# Changes to an antibody Fv against a DUF551 domain-containing protein

Target, a DUF551 domain-containing protein from Hallerella succinigenes: MKHETRNIADLSRIPTCSEFARLKQELESLRAKLPKWHRCDEPDDDGFVDLPPESGCYFAQYETTWADGVTKSYCDSLEFDEDACDWPQLTNHCRVIQWCENPTPPEE

Starting Fv, with heavy (H:) and light (L:) chains each numbered sequentially: VH: QVQLQQSGPELVRPGVSVKISCKGSGYNTKYFGIHWVKQSHAESLEWIGVIFFYDGTANYNQKFKDKATMTVDISSSTAYLELARLTSEDSAIYYCARLDRKTRGMAYWGQGTLVTVSS VL: DIVMTQTPKFLLVSAGDKVTITCKASQSVNDKLTWYQQKPGQSPKLLIYYASNRNTGVPDRFTGSGYGTDFTFTISTVQAEDLAVYFCQQSYTGPRTFGGGTKVEIK

Predicted starting complex, target first:
């Protein structure tokens, strides 16, 4: 039986300890460049959640509870109204779970 | 306009419980907490706690942990404060309040609910 | 719990006088200090936030200052409608705690 030609050399590509440290550092650097997600469902000790500070357009994950009682999750670019402290595109059976700032499009 | 409307005054006997309400309007209550404050006399304000409307997550002042229970009904935009085993020391005006996002201070107050415990 | 010691407890003043109220925290609350006004039969009203910022619609005669443990609230020229109890509140460390209040009366 041929299992012997399994590519054991691919297993020898396991990073060394120093390669793993570099890859981990690169991953952390790339993660720091991603938009920070802000949760609207984790209140602080004062009962505040992290809503957008200003009116604008944000990328958001929201949940909708349908008439059959089933809750589904969606992601979309939503407008936030800072005076109403609400997302005017959503209906009363929706809630925003988290949001982030939209990425700035690349210049040219 | 943000408004907090509280239930009417309560006159009760010692040893019973009372449940007072605070209905929010003019904002989306899902994303805010309701604070409760006790006023025993003109110069005594005490923070009872805060409850987050959406899921009922609550943070109590430990002084009131065995006296007060906060709950919410998201469908009616109403928060509740239940006071257990009332004594004369519980006679007070109870306010609900909401913080303002910018100031983080209690900018919106209900009209207060007088609870009188008479023997 | 952070104890807020508010002095004086009572002031009887004439219209036009300067009112000074102090609030001392048992430990630093940075700038997380709020001043409220409660007129007779009314709910408290937020006047000053973050120690020194006037809330919207609050007249210029009301000012606040301080940082850390020692805070001052001033009414530069008191008016008849300023008859109220004034409270400080810290929000730096839970639970939120109020000062004991200062009753201001106008003769």
């Amino acid at each position: 039986m041929k299992h012997e030609t399994r590519n054991i050399a691919d297993l020898s590509r396991i990073p060394t300890c120093s390669e793993f440290a570099r890859l981990k550092q690169e991953l952390e650097s790339l993660r720091a460049k991603l938009p920070k997600w802000h949760r609207c469902d984790e209140p602080d000790d004062d009962g505040f959640v992290d809503l957008p500070p200003e009116s604008g357009c944000y990328f958001a994950q929201y949940e909708t509870t349908w008439a059959d009682g089933v809750t589904k999750s969606y992601c979309d670019s939503l407008e936030f109204d800072e005076d109403a402290c609400d997302w005017p595109q959503l209906t009363n059976h929706c809630r925003v779970i988290q949001w982030c700032e939209n990425p700035t499009p690349p210049e040219e | 306009q943000v408004q907090l409307q509280q239930s009417g005054p309560e006159l009760v006997r010692p040893g019973v419980s009372v449940k007072i309400s605070c209905k929010g309007s003019g904002y989306n209550t899902k994303y805010f907490g309701i604070h409760w404050v006790k006023q025993s006399h003109a110069e005594s304000l005490e923070w009872i706690g805060v409850i987050f409307f959406y899921d009922g997550t609550a943070n109590y002042n430990q002084k009131f942990k065995d006296k007060a229970t906060m709950t919410v009904d998201i469908s009616s935009s109403t928060a509740y404060l239940e006071l257990a085993r009332l004594t004369s020391e519980d006679s007070a005006i109870y306010y609900c309040a909401r913080l303002d996002r910018k100031t983080r201070g209690m900018a919106y107050w209900g009209q207060g609910t007088l609870v009188t415990v008479s023997s | 719990d952070i104890v807020m010691t508010q002095t004086p407890k009572f002031l009887l003043v004439s219209a036009g006088d300067k009112v000074t109220i102090t609030c001392k925290a048992s430990q630093s609350v940075n700038d997380k200090l709020t001043w409220y006004q409660q007129k007779p039969g009314q709910s408290p009203k937020l006047l000053i936030y973050y120690a020194s910022n006037r809330n919207t619609g609050v007249p210029d005669r009301f000012t606040g200052s301080g940082y850390g443990t020692d805070f001052t609230f001033t009414i530069s020229t008191v008016q008849a409608e300023d008859l109220a109890v004034y409270f400080c509140q810290q929000s730096y460390t839970g639970p939120r705690t109020f000062g004991g209040g200062t009753k201001v009366e106008i003769k």

All structures and binding outcomes described here were computed predictions rather than measurements.

## Step 1: H:D55N

H:D55N, in CDR-H2, was predicted to stabilize the complex. The aspartate had only grazed target D41, whereas the asparagine hydrogen-bonded to its backbone. Nearby, H:Y54 gained contacts with target C40, D41 and V96, although H:L99 lost F48. Replacing a carboxylate with an amide probably relieved repulsion while supplying a donor. This became the baseline.

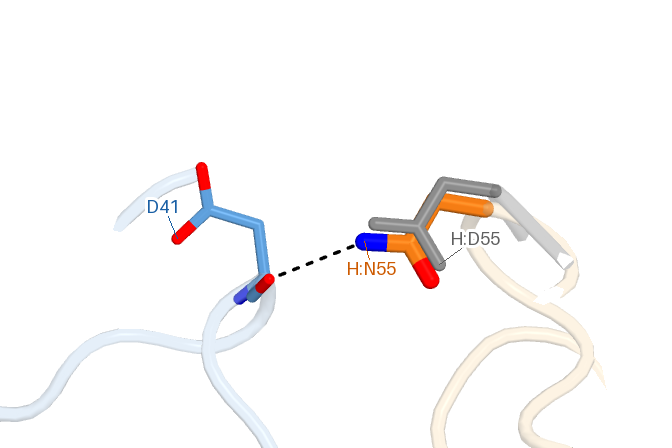
H:D55N beside target D41, with the old side chain in gray, the new in orange and the target in blue. Dashes in these pictures mark polar contacts in a single prediction; the discussion ignores those that don't recur across predictions.

## Step 2: H:F52E

Predicted affinity was essentially unchanged by H:F52E. The CDR-H2 phenylalanine had lain against target D41, P43 and V49; glutamate kept P43 and traded the others for G47. H:Y31 picked up V49 but lost C40. That may have been partial compensation, though tolerance of an acid in this acidic loop was not readily explained. The baseline kept H:F52.

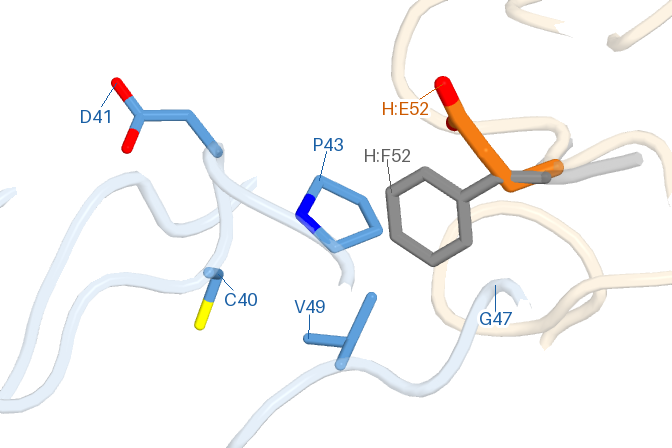
H:F52E with target C40, D41, P43, G47 and V49.

## Step 3: H:R104Q

With H:R104Q, predicted affinity fell. This CDR-H3 arginine had formed salt bridges with target D44 and D46 while resting against F48. Glutamine retained only the F48 contact, which pointed to the missing charge as the likely cost. The arginine stayed.

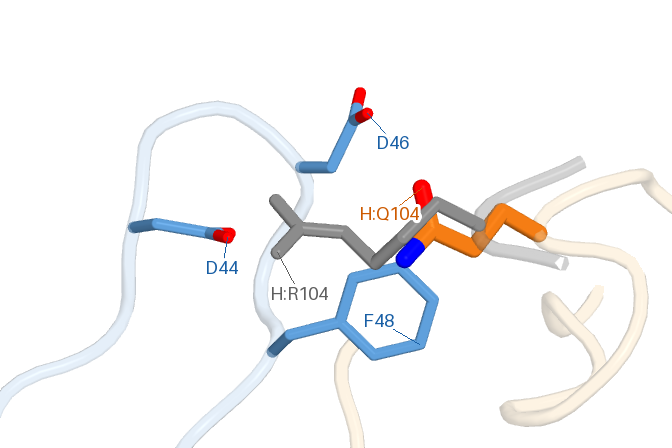
H:R104Q with target D44, D46 and F48.

## Step 4: H:I34M + H:R101K

Together, H:I34M + H:R101K increased predicted affinity. Position H:34, in CDR-H1, made no persistent target contact with either side chain. In CDR-H3, H:R101 had packed against target F48, L51 and F80 and hydrogen-bonded to the backbone of L51 and P52. Lysine packed only against L51 and bonded to the backbone of P52 and P53. These contacts offered no clear reason for the gain, and neither change could be credited alone. Both entered the baseline.

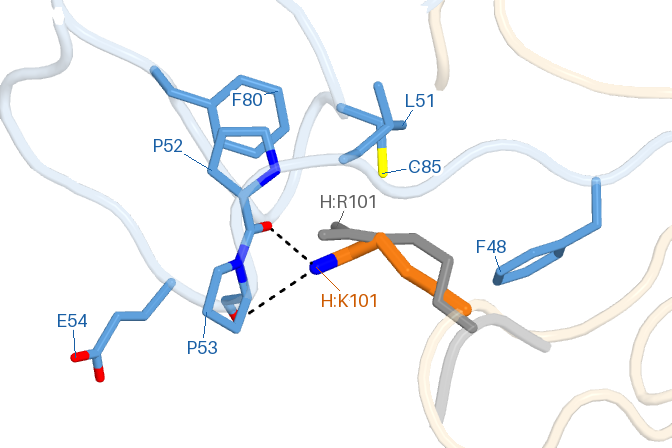
H:R101K with target F48, L51, P52, P53, E54, F80 and C85.

## Step 5: H:R104M

H:R104M was predicted to destabilize the complex severely, and no reliable binding mode emerged. Methionine offered a long aliphatic chain but nothing to pair with target D44 and D46. Like glutamine it lacked the charge, and its poorer hydrogen bonding may explain why it fared worse still. It was discarded.

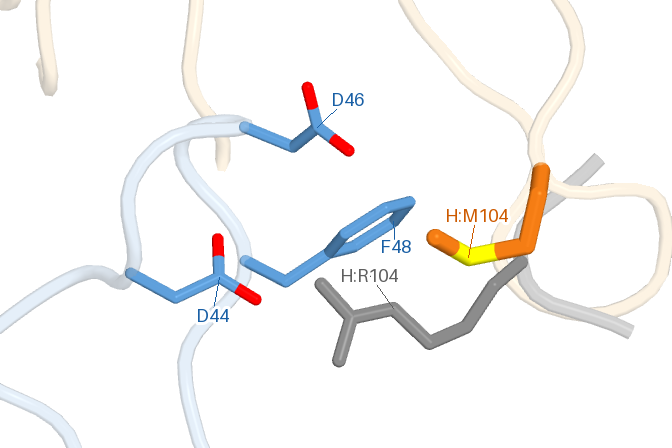
H:R104M with target D44, D46 and F48.

## Step 6: H:V50K

Predicted affinity dropped sharply with H:V50K, and the Fv could not be placed with confidence. The CDR-H2 valine had fitted against target D46 and G47. A lysine might seem suited to an aspartate, but D46 already paired with H:R104 and L:R96, and a long cation probably crowded the site. Valine was retained.

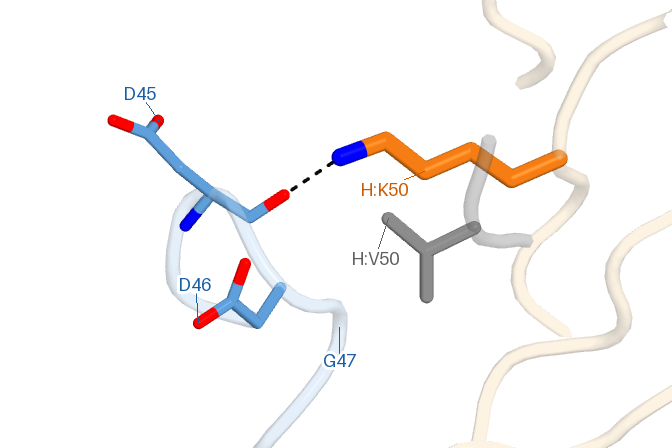
H:V50K with target D45, D46 and G47.

## Step 7: L:G94L

The CDR-L3 change L:G94L decreased predicted affinity. Glycine had made no lasting contact, while leucine reached target D45. Across the interface, H:K101 shifted from target L51 and P52 toward F48 and V49, and H:V50 lost G47. A hydrocarbon against an aspartate probably offered too little to pay for that rearrangement, and the baseline stood.

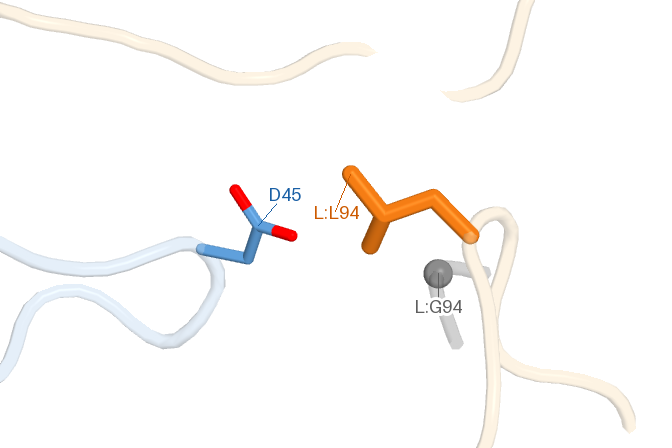
L:G94L beside target D45.

## Step 8: H:F52T

H:F52T brought a steep fall in predicted affinity and left the binding mode uncertain. The short, branched threonine presumably could not span target D41, P43 and V49 as the ring had, and it lacked the reach of the tolerated glutamate. It was not carried forward.

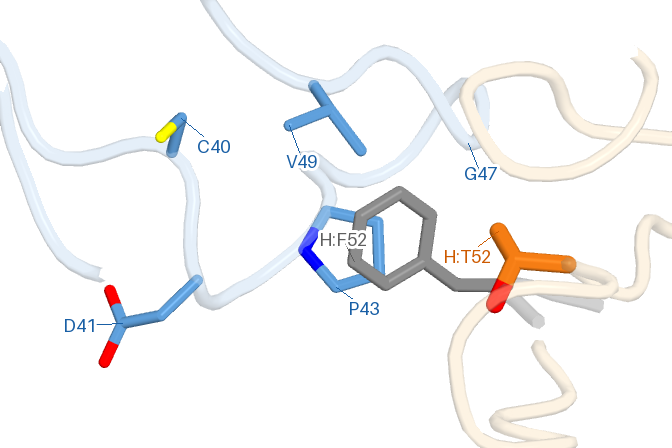
H:F52T with target C40, D41, P43, G47 and V49.

## Step 9: H:G33H

In CDR-H1, H:G33H was predicted to destabilize the complex. Glycine had formed a backbone-to-backbone hydrogen bond with target G47. Histidine still bonded to the G47 backbone and added packing against G47 and F48, but its neighbors moved. H:N28 lost its backbone bond to A84 while gaining a bond to C85, and H:K30 exchanged C94 for a salt bridge with D86. The added bulk seemed to displace the loop, so glycine stayed.

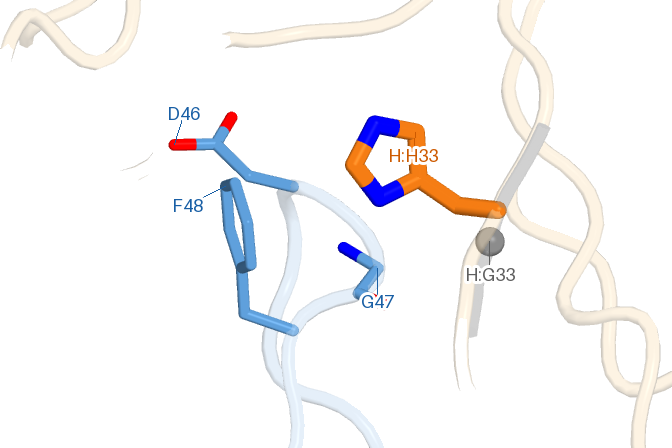
H:G33H with target D46, G47 and F48.

## Step 10: H:N59K

Predicted affinity decreased greatly with H:N59K, which yielded no dependable pose. The CDR-H2 asparagine had hydrogen-bonded to the backbone of target D45. That bond likely depended on a short amide at the right distance, which lysine could not replace despite its complementary charge. The baseline was unchanged.

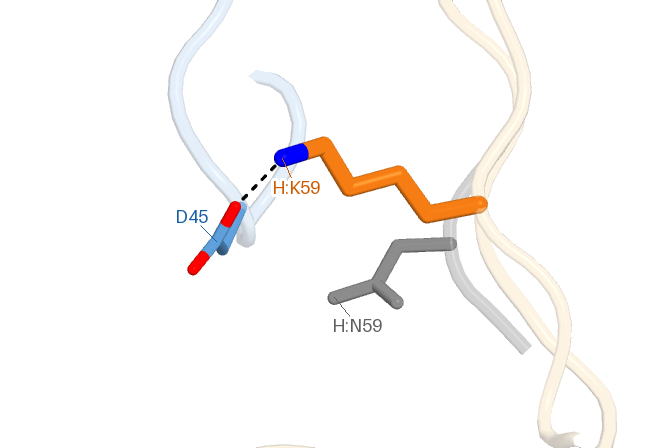
H:N59K beside target D45.

## Step 11: H:F52Y

H:F52Y was predicted to be strongly destabilizing, with no well-defined complex. Tyrosine differed by only a hydroxyl, so the space among target D41, P43 and V49 may have ended at the tip of the phenylalanine ring. A flexible glutamate could perhaps bend away where a rigid tyrosine could not. Phenylalanine was kept.

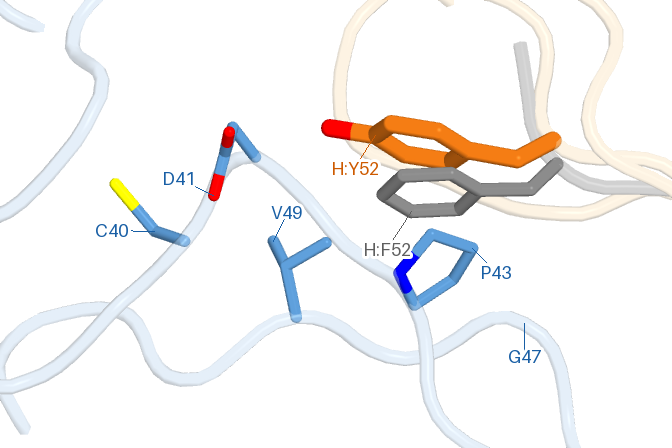
H:F52Y with target C40, D41, P43, G47 and V49.

## Step 12: H:F52S

With H:F52S, predicted affinity fell a long way. Serine touched only target P43, giving up D41 and V49, and the Fv shifted on the target. H:N28 left A84 and D86 for the backbone of E82. As with threonine, the side chain was probably too small to hold this region in register, and it was dropped.

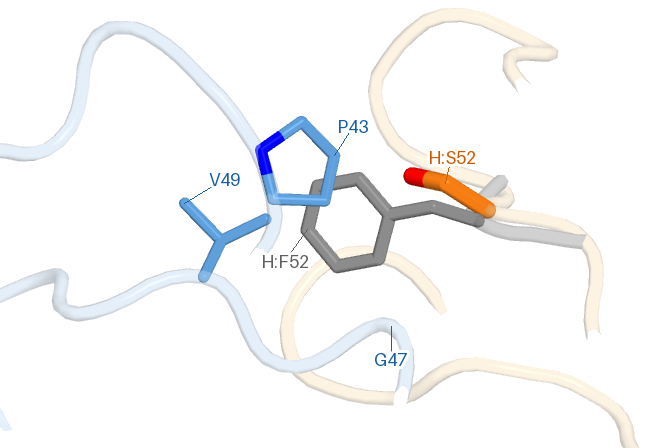
H:F52S with target P43, G47 and V49, with the old binder superposed on the new pose.

## Step 13: H:K30L

Predicted affinity rose with H:K30L. The CDR-H1 lysine had hydrogen-bonded to the backbone of target C94. Leucine instead packed against R95, and H:Y54 gained packing against V96. The aliphatic stem of an arginine can be a good partner for leucine, and removing a positive charge near R95 may also have helped. This became the baseline.

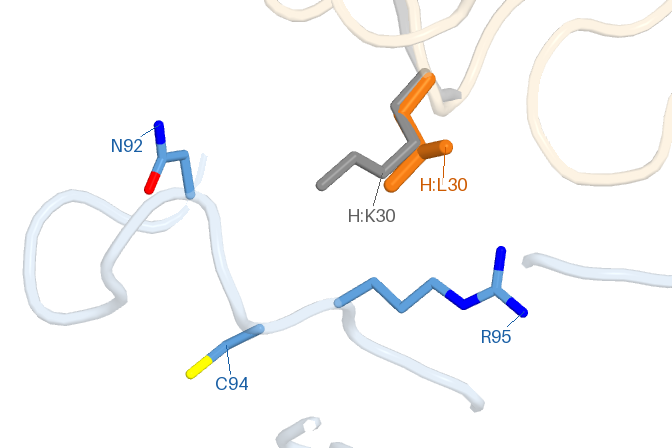
H:K30L with target N92, C94 and R95.

## Step 14: H:F32Y

H:F32Y, also in CDR-H1, was predicted to destabilize the complex substantially. Both rings packed against target L51 and C85, but with tyrosine, H:N28 lost its backbone bond to A84, H:Y54 lost its V96 packing and H:K101 rearranged. The hydroxyl may have fitted poorly in this nonpolar spot, though the contacts only partly explained so large a loss. The change was set aside.

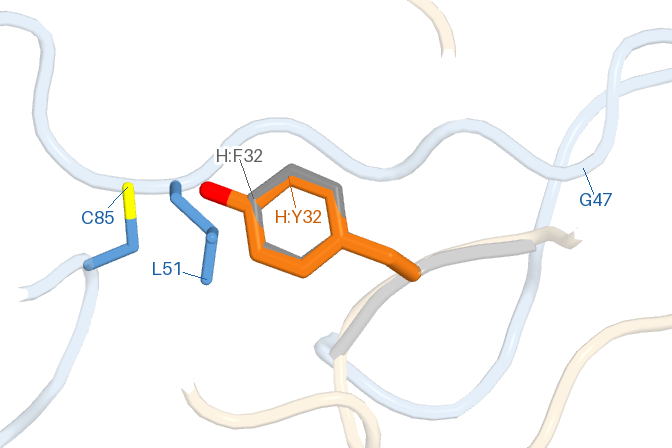
H:F32Y with target G47, L51 and C85.

## Step 15: H:Y31I

A large decrease in predicted affinity followed H:Y31I, and no trustworthy pose was found. The CDR-H1 tyrosine had packed against target C40, L51, W87 and V96 and hydrogen-bonded to the V96 backbone, tying together segments far apart in sequence. Isoleucine was hydrophobic but probably too short, and it had no hydroxyl. Tyrosine remained.

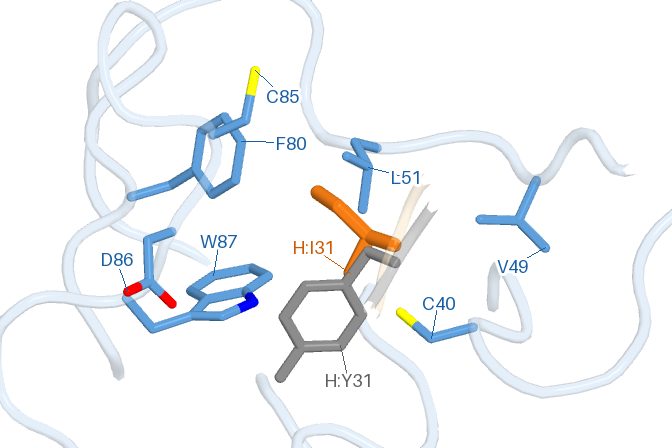
H:Y31I with target C40, V49, L51, F80, C85, D86 and W87, with the variant superposed on the earlier design's pose.

## Step 16: H:L30T

H:L30T lowered predicted affinity. Leucine had rested against target R95, whereas threonine made no consistent contact. H:F52 and H:Y54 also lost C40, and the H:Y54 backbone lost its bond to R95. Since threonine was uncharged too, the advantage of leucine probably owed something to its nonpolar reach. The baseline kept H:L30.

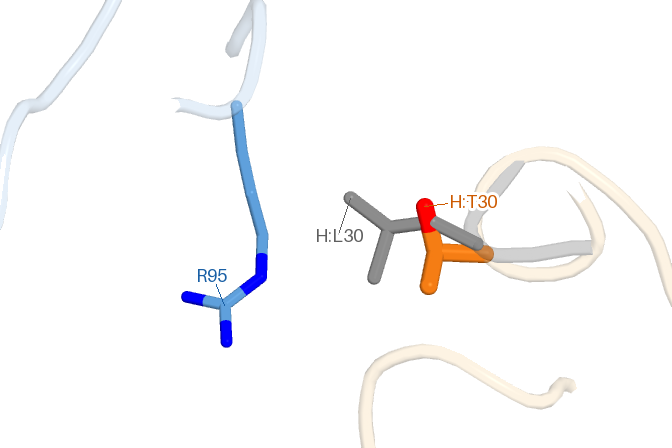
H:L30T beside target R95.

## Step 17: H:K101R

The reversion H:K101R was predicted to stabilize the complex. Lysine had packed against target L51 and C85 and bonded to the backbone of P52 and P53. Arginine kept that packing, added F48 and bonded to the backbone of L51 and P52, its broad guanidinium apparently fitting better. This suggested that H:I34M had supplied the gain in step 4, although it was never tested alone and H:K30L had since been added. Arginine joined the baseline.

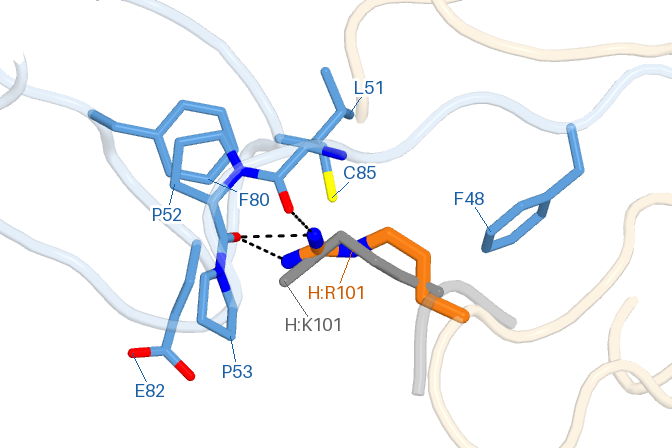
H:K101R with target F48, L51, P52, P53, F80, E82 and C85.

## Step 18: H:G26V

Predicted affinity fell steeply with H:G26V. The CDR-H1 glycine had only brushed target D83 and A84, and valine made no stable contact. Two residues along, H:N28 lost its backbone bond to A84 and its hold on D86. Glycine may have permitted a backbone turn that valine could not adopt, and it was retained.

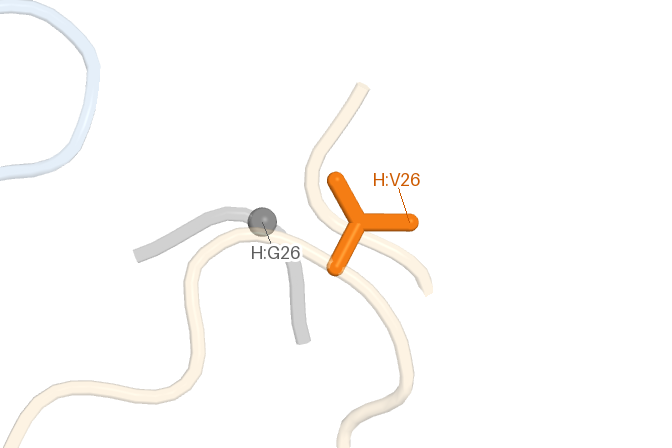
H:G26V, with no target residue close enough to be shown.

## The best design

The best design was the baseline from step 17, carrying H:K30L + H:I34M + H:D55N. Its predicted affinity was far higher than that of the starting Fv, and its interface was modelled with confidence.

Final sequence: VH: QVQLQQSGPELVRPGVSVKISCKGSGYNTLYFGMHWVKQSHAESLEWIGVIFFYNGTANYNQKFKDKATMTVDISSSTAYLELARLTSEDSAIYYCARLDRKTRGMAYWGQGTLVTVSS VL: DIVMTQTPKFLLVSAGDKVTITCKASQSVNDKLTWYQQKPGQSPKLLIYYASNRNTGVPDRFTGSGYGTDFTFTISTVQAEDLAVYFCQQSYTGPRTFGGGTKVEIK

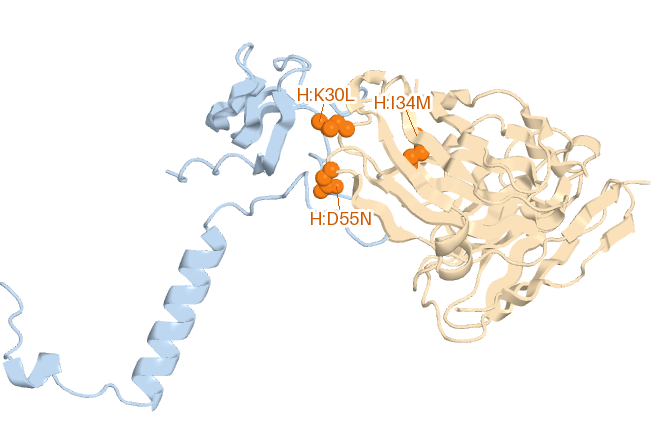
The final complex, with the target in pale blue, the binder in pale orange and the side chains that differ from the start as orange spheres.

## What this target wants from a binder

The predictions favored precisely placed partners for the acidic target loop from D41 to D46. H:R104 paired with D44 and D46, supported at D46 by the unvaried L:R96 and H:H35. Neutral amides at H:55 and H:59 suited the backbone of D41 and D45. Acidity was no general invitation to add cations, since lysine at H:50 or H:59 was predicted to be very costly.

On the nonpolar surfaces, the predictions favored tyrosine at H:31 among target C40, L51, W87 and V96, phenylalanine at H:32 against L51 and C85, and leucine at H:30 against R95. H:Y54, never varied, also engaged R95 and V96. Arginine was preferred at H:101, reaching F48 and the backbone of L51 and P52. At H:52, phenylalanine covered P43 and V49, and only glutamate matched it among the replacements tried.

The changes to avoid, by these predictions, were removing the charge at H:104, adding a hydroxyl to H:F32 or H:F52, and putting short side chains at H:30, H:31 or H:52. Glycine was favored over the bulkier residues tried at H:26, H:33 and L:94, even where those added contacts, probably because it let neighboring residues keep their places.